Interviewer: The target is a calcium-binding protein from Actinomycetes: MTVSAFLDKKLNRRFRTYDLNGDGFVDKSDFDEVAHRVNEAFGLDATEPRAQMFRERLLEVWRTLAELADGDQDGRISLDEYKSAFADRILADREAFLANYRPLVDAIMDIADTGGDGRIGLEEHIRWYTSTMGISPAEATESFRRLDRDGNGFITRDEAAQAVVEYYFSDDPQAPGNWILGKID

The starting design is a 66-residue minibinder: GNSSGSSAARQAALIKIRARLAYLRELYEAFKKNAPNMSPEQRERIIRELREELRDILRMLRRLRQ

Computed backbone of the complex, before any changes:
């Protein structure tokens, strides 16, 4: 698959949100740190079902990435390996991508939807992104505004899943999903 | 500026090891607290997870000493 300049920027941005210590590699430790941050931000006990499900789904993403990208089997993935795995394998099958990623979206929503109505508001969105991805409150606010397609103050589970698909599969610079990790530079 | 080298690489590895230890401690403490109320299946899953995390940390520590 040929990677557009726009998709390349999106993959760089996503990689940087995982690479918490900035060393140019992502490994299981970065995914474990996200799980820890979520537990802290939402006051979850590590053994409660939602916390365990989120961790399980997040590590499934890591395992898939490691299986496809870790060519030298050193337990970590460089930016170049990450981009090659996405371009050549992970994004080759849109339906398979959604099937693998939707359970993670659902697990996120189960935690972040503190109101229990199948959608999240601005405050829940900011808490999630600032606590787990290192995205500033200002960037998280702008992200929410762009992702709230109807302007009704909420993002539903289906809208969240659509945004993820748009992030990776749309070349439209106006697609709301371009904003799931803040502004793409 | 931005410098890199053996010291920076060691520090970066230690950051990740500390994160893994923090999660291991968090999970262990939660397990001790909640184990009496867990199903046998849940207990076994958490114990397996604890073992896997410890094994990973020991592997990381061995790499750091090499």
């Amino acid at each position: 698959m040929t990677v557009s300049a726009f998709l390349d920027k999106k993959l760089n941005r996503r990689f940087r949100t995982y690479d918490l210590n900035g060393d140019g590699f992502v490994d299981k430790s970065d995914f474990d740190e996200v799980a820890h941050r979520v537990n802290e931000a939402f006051g979850l006990d590590a053994t409660e079902p939602r916390a365990q499900m989120f961790r399980e789904r997040l590590l499934e993403v890591w395992r898939t990435l490691a299986e496809l990208a870790d060519g030298d089997q050193d337990g970590r993935i460089s930016l170049d390996e990450y981009k090659s795995a996405f371009a050549d394998r992970i994004l080759a099958d849109r339906e398979a991508f959604l099937a693998n990623y939707r359970p993670l979206v659902d697990a996120i929503m189960d935690i972040a939807d503190t109101g229990g109505d199948g959608r999240i508001g601005l405050e829940e969105h900011i808490r999630w992104y600032t606590s787990t991805m290192g995205i500033s409150p200002a960037e998280a606010t702008e992200s929410f505004r762009r992702l709230d397609r109807d302007g009704n103050g909420f993002i539903t589970r289906d809208e969240a899943a659509q945004a993820v698909v748009e992030y990776y599969f749309s070349d439209d610079p106006q697609a709301p999903g371009n904003w799931i990790l803040g502004k793409i530079d | 500026g931005n410098s890199s080298g053996s010291s920076a690489a060691r520090q970066a590895a230690l950051i990740k090891i500390r994160a893994r230890l923090a999660y291991l401690r968090e999970l262990y403490e939660a397990f001790k607290k909640n184990a009496p109320n867990m199903s046998p299946e849940q207990r076994e899953r958490i114990i397996r997870e604890l073992r896997e995390e410890l094994r990973d940390i020991l592997r990381m520590l061995r790499r750091l000493r090499q």

How does it sit on the target?

Designer: All the structures and binding outcomes here are computed predictions, not measurements. The binder presents two helices. On the first, K16 reaches an acidic cluster on the target, while Y23, E26 and N34 make hydrogen bonds farther along. On the second, acidic side chains pair with the target's K28 and R55.

Interviewer: Take N34→Q/R45→I. The binder's N34, on helix 1, hydrogen-bonds to target D45 and T47, and its R45, on helix 2, grazes target Q52. How well does this variant bind?

Designer: Less well, by the prediction. It has no reliable placement, so its contacts are unknown. Glutamine may be too long to keep asparagine's bonds to that loop, but either replacement could be responsible.

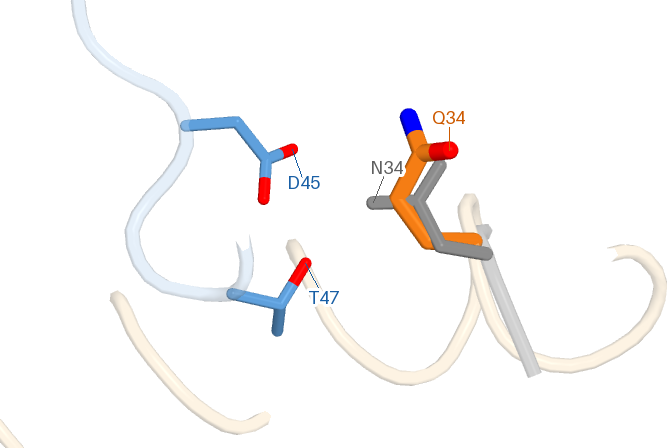
N34→Q beside target D45 and T47, with the old side chain gray, the new one orange and target residues blue. The close-ups each come from a single predicted structure, whose polar contacts are dashed; some don't hold up in repeat predictions, and the text doesn't count them.

Interviewer: The binder's A30, on helix 1, rests against target T47. Does A30→R weaken binding?

Designer: Yes, it is predicted to, and the binding position becomes uncertain. There is probably too little room for arginine so close to the target's loop.

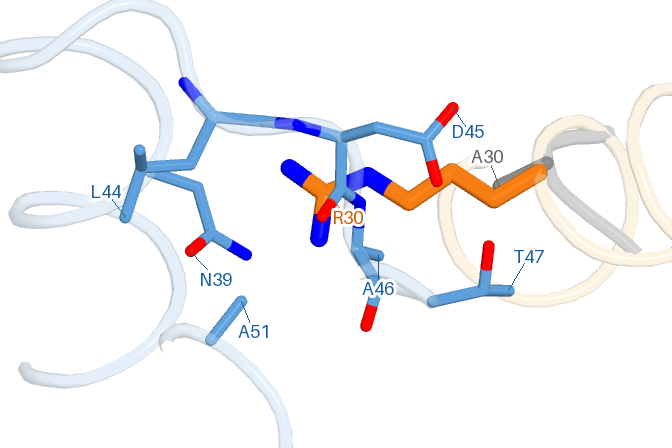
A30→R laid onto the earlier design's pose, near target D45, A46 and T47.

Interviewer: On helix 2, the binder's E49 lies against target R55 and forms a salt bridge with it. Would E49→K improve our hit?

Designer: No, the prediction is a large setback, with no dependable complex. Lysine would put a positive charge beside the arginine, presumably turning attraction into repulsion.

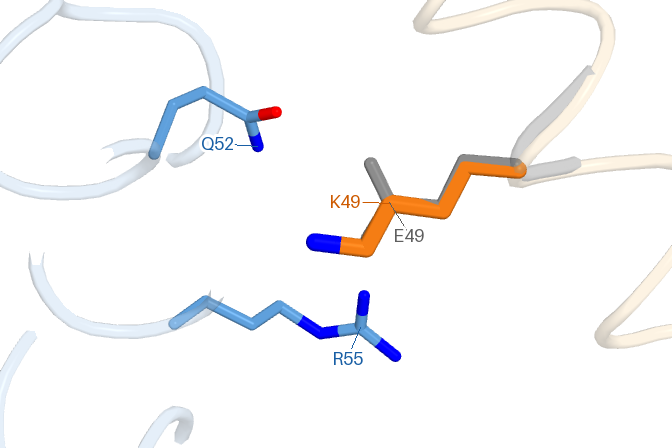
E49→K laid onto the earlier design's pose, with target Q52 and R55.

Interviewer: The binder's E26, on helix 1, hydrogen-bonds to target H36 and N39 and touches A46. How is binding after E26→M?

Designer: It is expected to be far weaker, and the model cannot settle on an arrangement. Methionine has similar reach, but likely cannot stand in for a carboxylate that accepts hydrogen bonds.

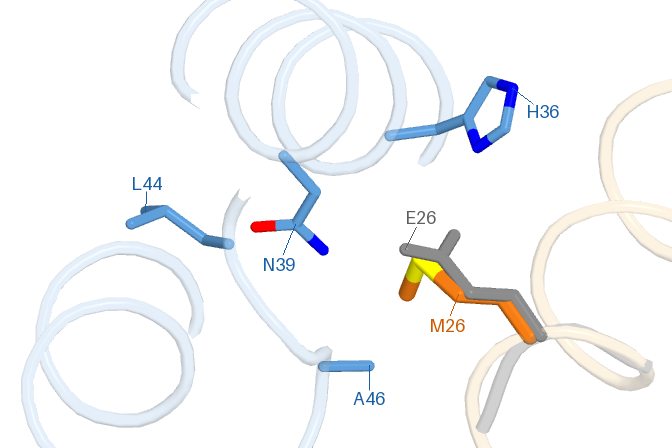
E26→M laid onto the earlier design's pose, with target H36, N39, L44 and A46.

Interviewer: The binder's K16 forms salt bridges with target D23, D27 and D30 and a hydrogen bond to the backbone of F25. Does K16→Y weaken binding?

Designer: Yes, severely in the prediction, which gives no trustworthy placement. Lysine's flexible chain and positive tip suit a cluster of aspartates, and a bulky neutral ring probably cannot do that job.

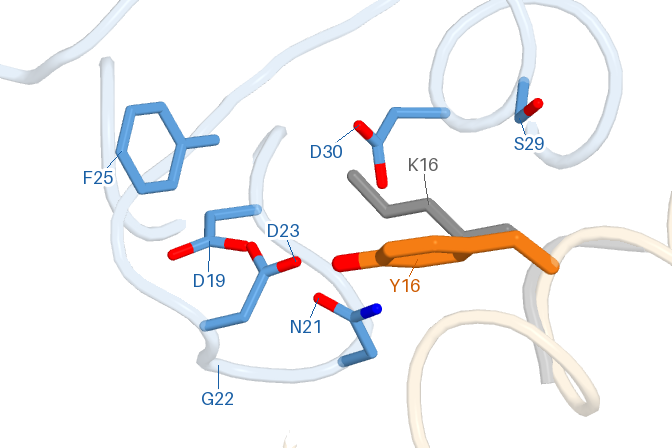
K16→Y laid onto the earlier design's pose, near target N21, D23, F25 and D30.

Interviewer: On helix 1, the binder's L27 leans on target A46, and its N34 bonds to target D45 and T47. Would L27→F/N34→S be an improvement?

Designer: No, predicted binding falls sharply, and the new contacts cannot be read with confidence. Phenylalanine may crowd the loop, or serine may fall short of it. This trial cannot separate the two.

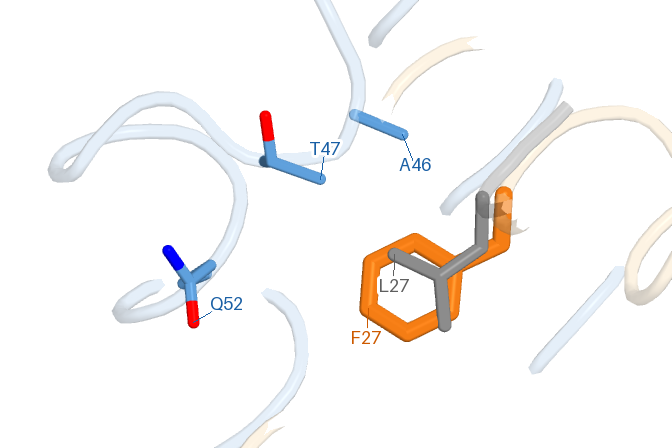
L27→F with target A46, T47 and Q52.

Interviewer: Back to the binder's R45, which only brushes target Q52. How well does R45→Q bind?

Designer: About as well as before, the model suggests. Glutamine brushes Q52 too, so this edge position seems to contribute little here. Elsewhere, binder R20 loses contact with target K28. The starting sequence remains the working design.

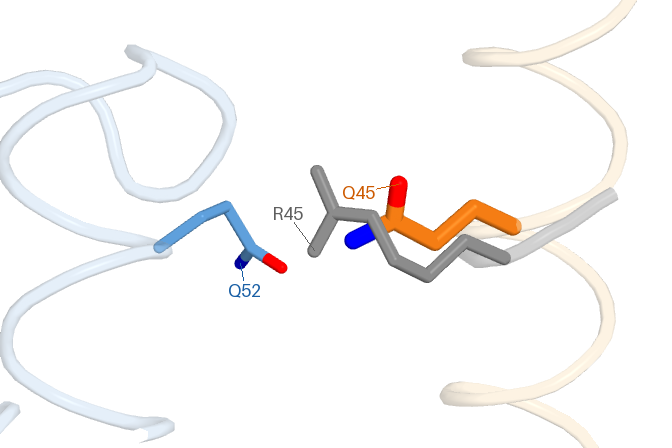
R45→Q with target Q52.

Interviewer: Consider the binder's A30 again, against target T47. Does A30→G weaken binding?

Designer: No, it strengthens predicted binding and enters the working design. Glycine just skims target D45 and T47. Taken with the arginine result, this suggests that the loop prefers minimal bulk here, even though glycine usually costs a helix some stability.

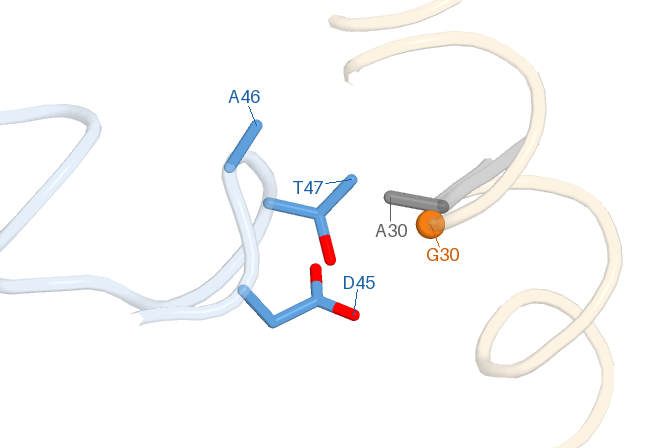
A30→G with target D45, A46 and T47.

Interviewer: The binder's A22, on helix 1, makes glancing contact with target H36. Would A22→S improve on the working design?

Designer: No, it is a predicted setback, so alanine stays. Serine finds no lasting partner, and binder K16 stops packing against target N21. Serine's lower helix propensity might matter, but the contacts give no clear cause.

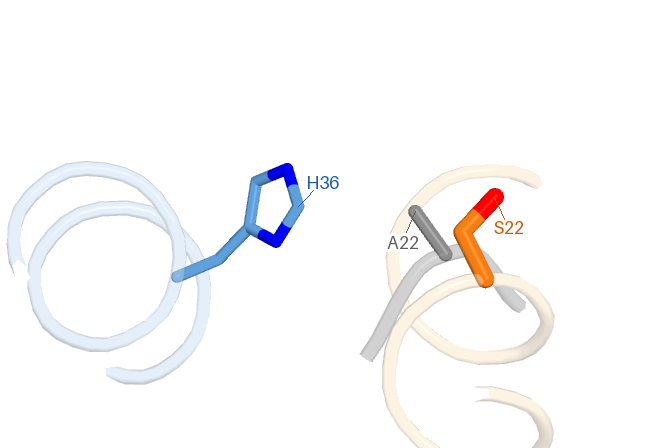
A22→S with target H36.

Interviewer: On helix 2, the binder's E53 forms salt bridges with target K28 and R55 but sits near the negative D32. How is binding after E53→I?

Designer: It is predicted to be better, and the replacement is kept. Isoleucine lightly touches target D32 and R55. Binder Y23 now packs against target D32 and A35, and binder I15 against target L20, though binder R20 loses its hydrogen bond to target S29. Less repulsion and better packing may outweigh the lost salt bridges.

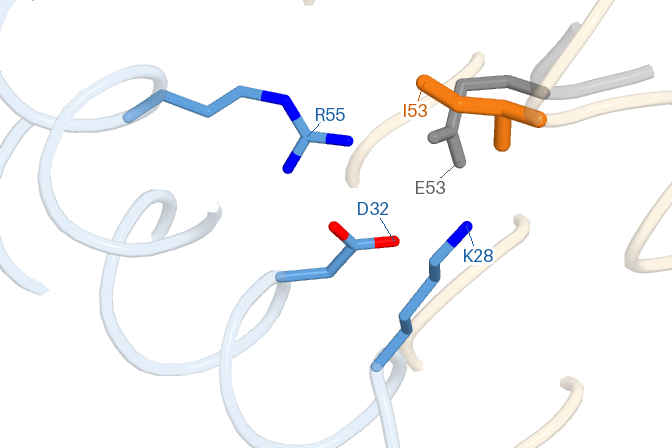
E53→I with target K28, D32 and R55.

Interviewer: The binder's R20, on helix 1, touches target K28 and S29, pairs with D32 and lies near the positive R55. Its A22 now has no steady partner. Does R20→E/A22→S weaken binding?

Designer: No, computed binding strengthens, and both are carried forward. E20 lies against target S29 and D32, S22 grazes target H36, and binder E49 gains a hydrogen bond to target Q52. Removing a positive charge near K28 and R55 may help, yet glutamate faces a like charge in D32, so the explanation is incomplete. Serine alone hurts in an earlier background, but neither replacement is isolated in this one.

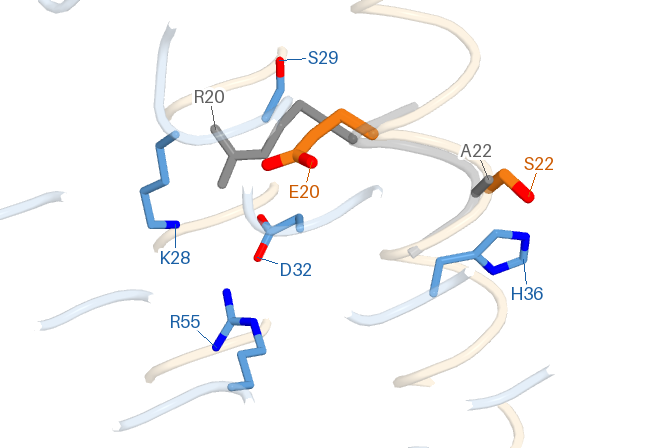
R20→E/A22→S with target K28, S29, D32, H36 and R55.

Interviewer: The binder's Q42, on helix 2, has no regular contact with the target. Would switching to Q42→Y improve our hit?

Designer: No, it is predicted to bind far worse, with no reliable placement, and is set aside. With no steady contact to lose, the reason is unclear.

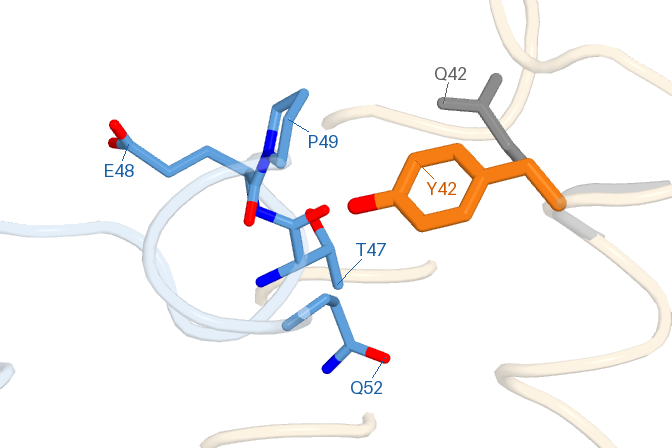
Q42→Y laid onto the earlier design's pose, with target T47, E48, P49 and Q52.

Interviewer: The binder's A12, on helix 1, makes a backbone hydrogen bond to target N21 and touches D23. Its Q42 and L58, on helix 2, have no steady target partners. How well does A12→K/Q42→Y/L58→R bind?

Designer: Better, by the prediction, so all three join the working design. K12 keeps the backbone bond and packs against target N21 and D23, Y42 hydrogen-bonds to the backbone of target T47, and R58 makes no lasting contact. Binder E52 also gains a salt bridge with target K28. Since tyrosine alone fares so poorly, its effect apparently depends on the accompanying replacements.

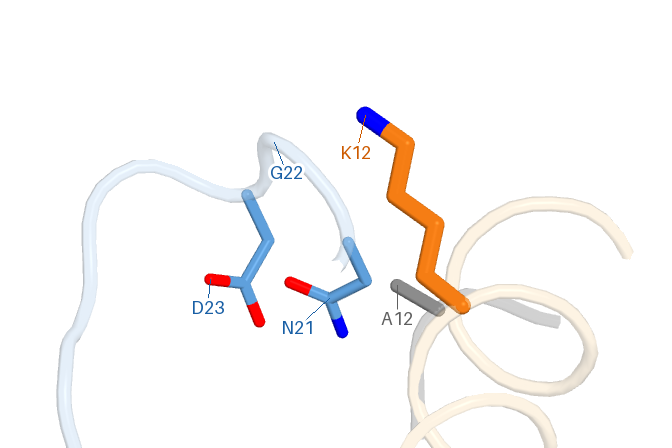
A12→K with target N21, G22 and D23.

Interviewer: On helix 1, the binder's K12 has those contacts with N21 and D23, its A19 skims target L20 and E33, and its N37 has no regular partner. Does K12→A/A19→G/N37→E weaken binding?

Designer: Yes, in the model, so the working design stands. A12 keeps the backbone bond, G19 grazes only target E33, and E37 finds no steady partner. Binder I15 loses its packing against target L20, as does binder K16 against target D30. Glycine may loosen the helix here, though the replacements are not separated.

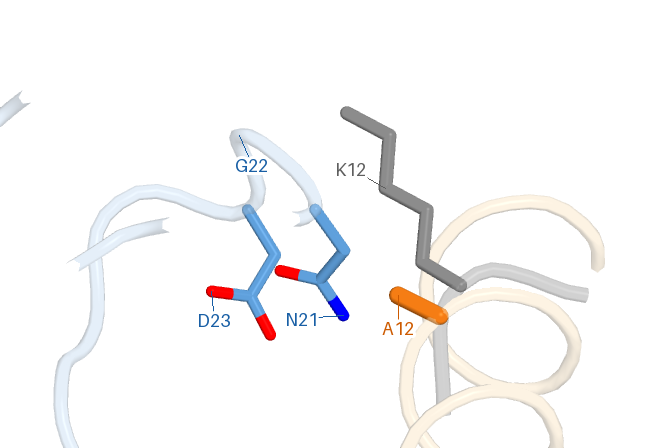
K12→A with target N21, G22 and D23.

Interviewer: The binder's L61, on helix 2, has no persistent target contact. Would L61→I be an improvement?

Designer: No, it is predicted to be a lateral change, and leucine stays. Isoleucine also remains off the interface, where so conservative a swap probably matters little.

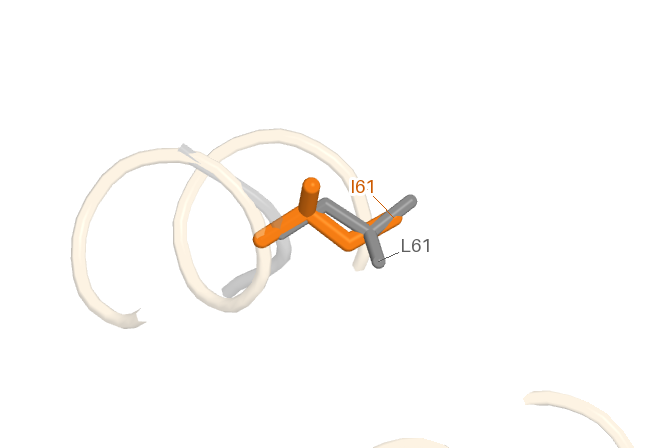
L61→I, with no target residue close enough to be drawn.

Interviewer: And the binder's K12 by itself, lying against target N21 and D23? Does K12→A weaken binding?

Designer: No, predicted binding looks unaffected, and the working design keeps lysine. Alanine retains the backbone bond to N21, so lysine's side chain seems dispensable. That points to A19→G, N37→E or both for the earlier loss. This variant also differs from the lone Q42→Y variant only by L58→R, suggesting that arginine makes the tyrosine workable, although no target contact explains how.

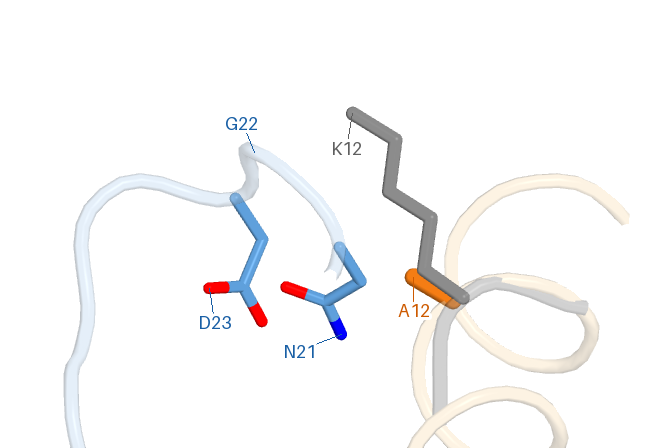
K12→A with target N21, G22 and D23.

Interviewer: Which design comes out best overall?

Designer: The one carrying A12→K/R20→E/A22→S/A30→G/Q42→Y/E53→I/L58→R. It is predicted to bind far better than the start, with a confidently modelled interface. Its sequence is: GNSSGSSAARQKALIKIRAELSYLRELYEGFKKNAPNMSPEYRERIIRELREILRDIRRMLRRLRQ

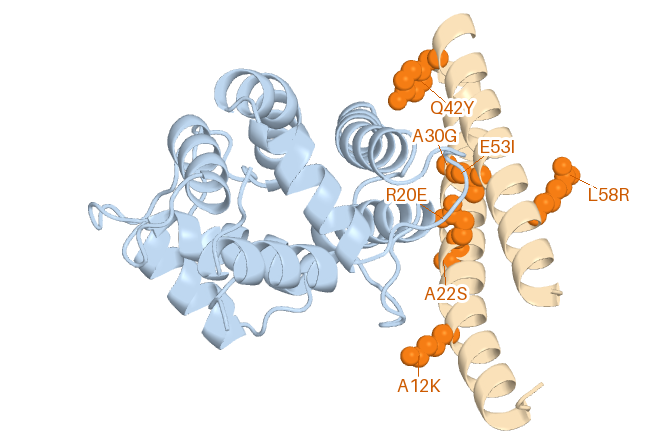
The whole final complex, with the target pale blue, the binder pale orange and side chains that differ from the start as orange spheres.

Interviewer: So what does this target want from a binder?

Designer: The predictions favor well-matched polar anchors: lysine at binder position 16 for the target's D23, D27 and D30, glutamate at 26 for its H36 and N39, and glutamate at 49 for its R55. The replacement tried at each carries a large predicted cost. Binder N34 also looks worth keeping for target D45 and T47, although it is never changed alone. In support, binder Y23 packs against target D32, H36 and R55, while binder E52 and D56 pair with target K28.

Around those anchors, the predictions favor glycine at binder position 30, beside the target's loop, and isoleucine over glutamate at 53. They favor binder E20 with S22, and Y42 with R58, as combinations, and are fairly indifferent to the single swaps tried at 12, 45 and 61. They argue against arginine's bulk at 30, a positive charge at 49, giving up the charged groups at 16 and 26, and adding S22 or Y42 alone.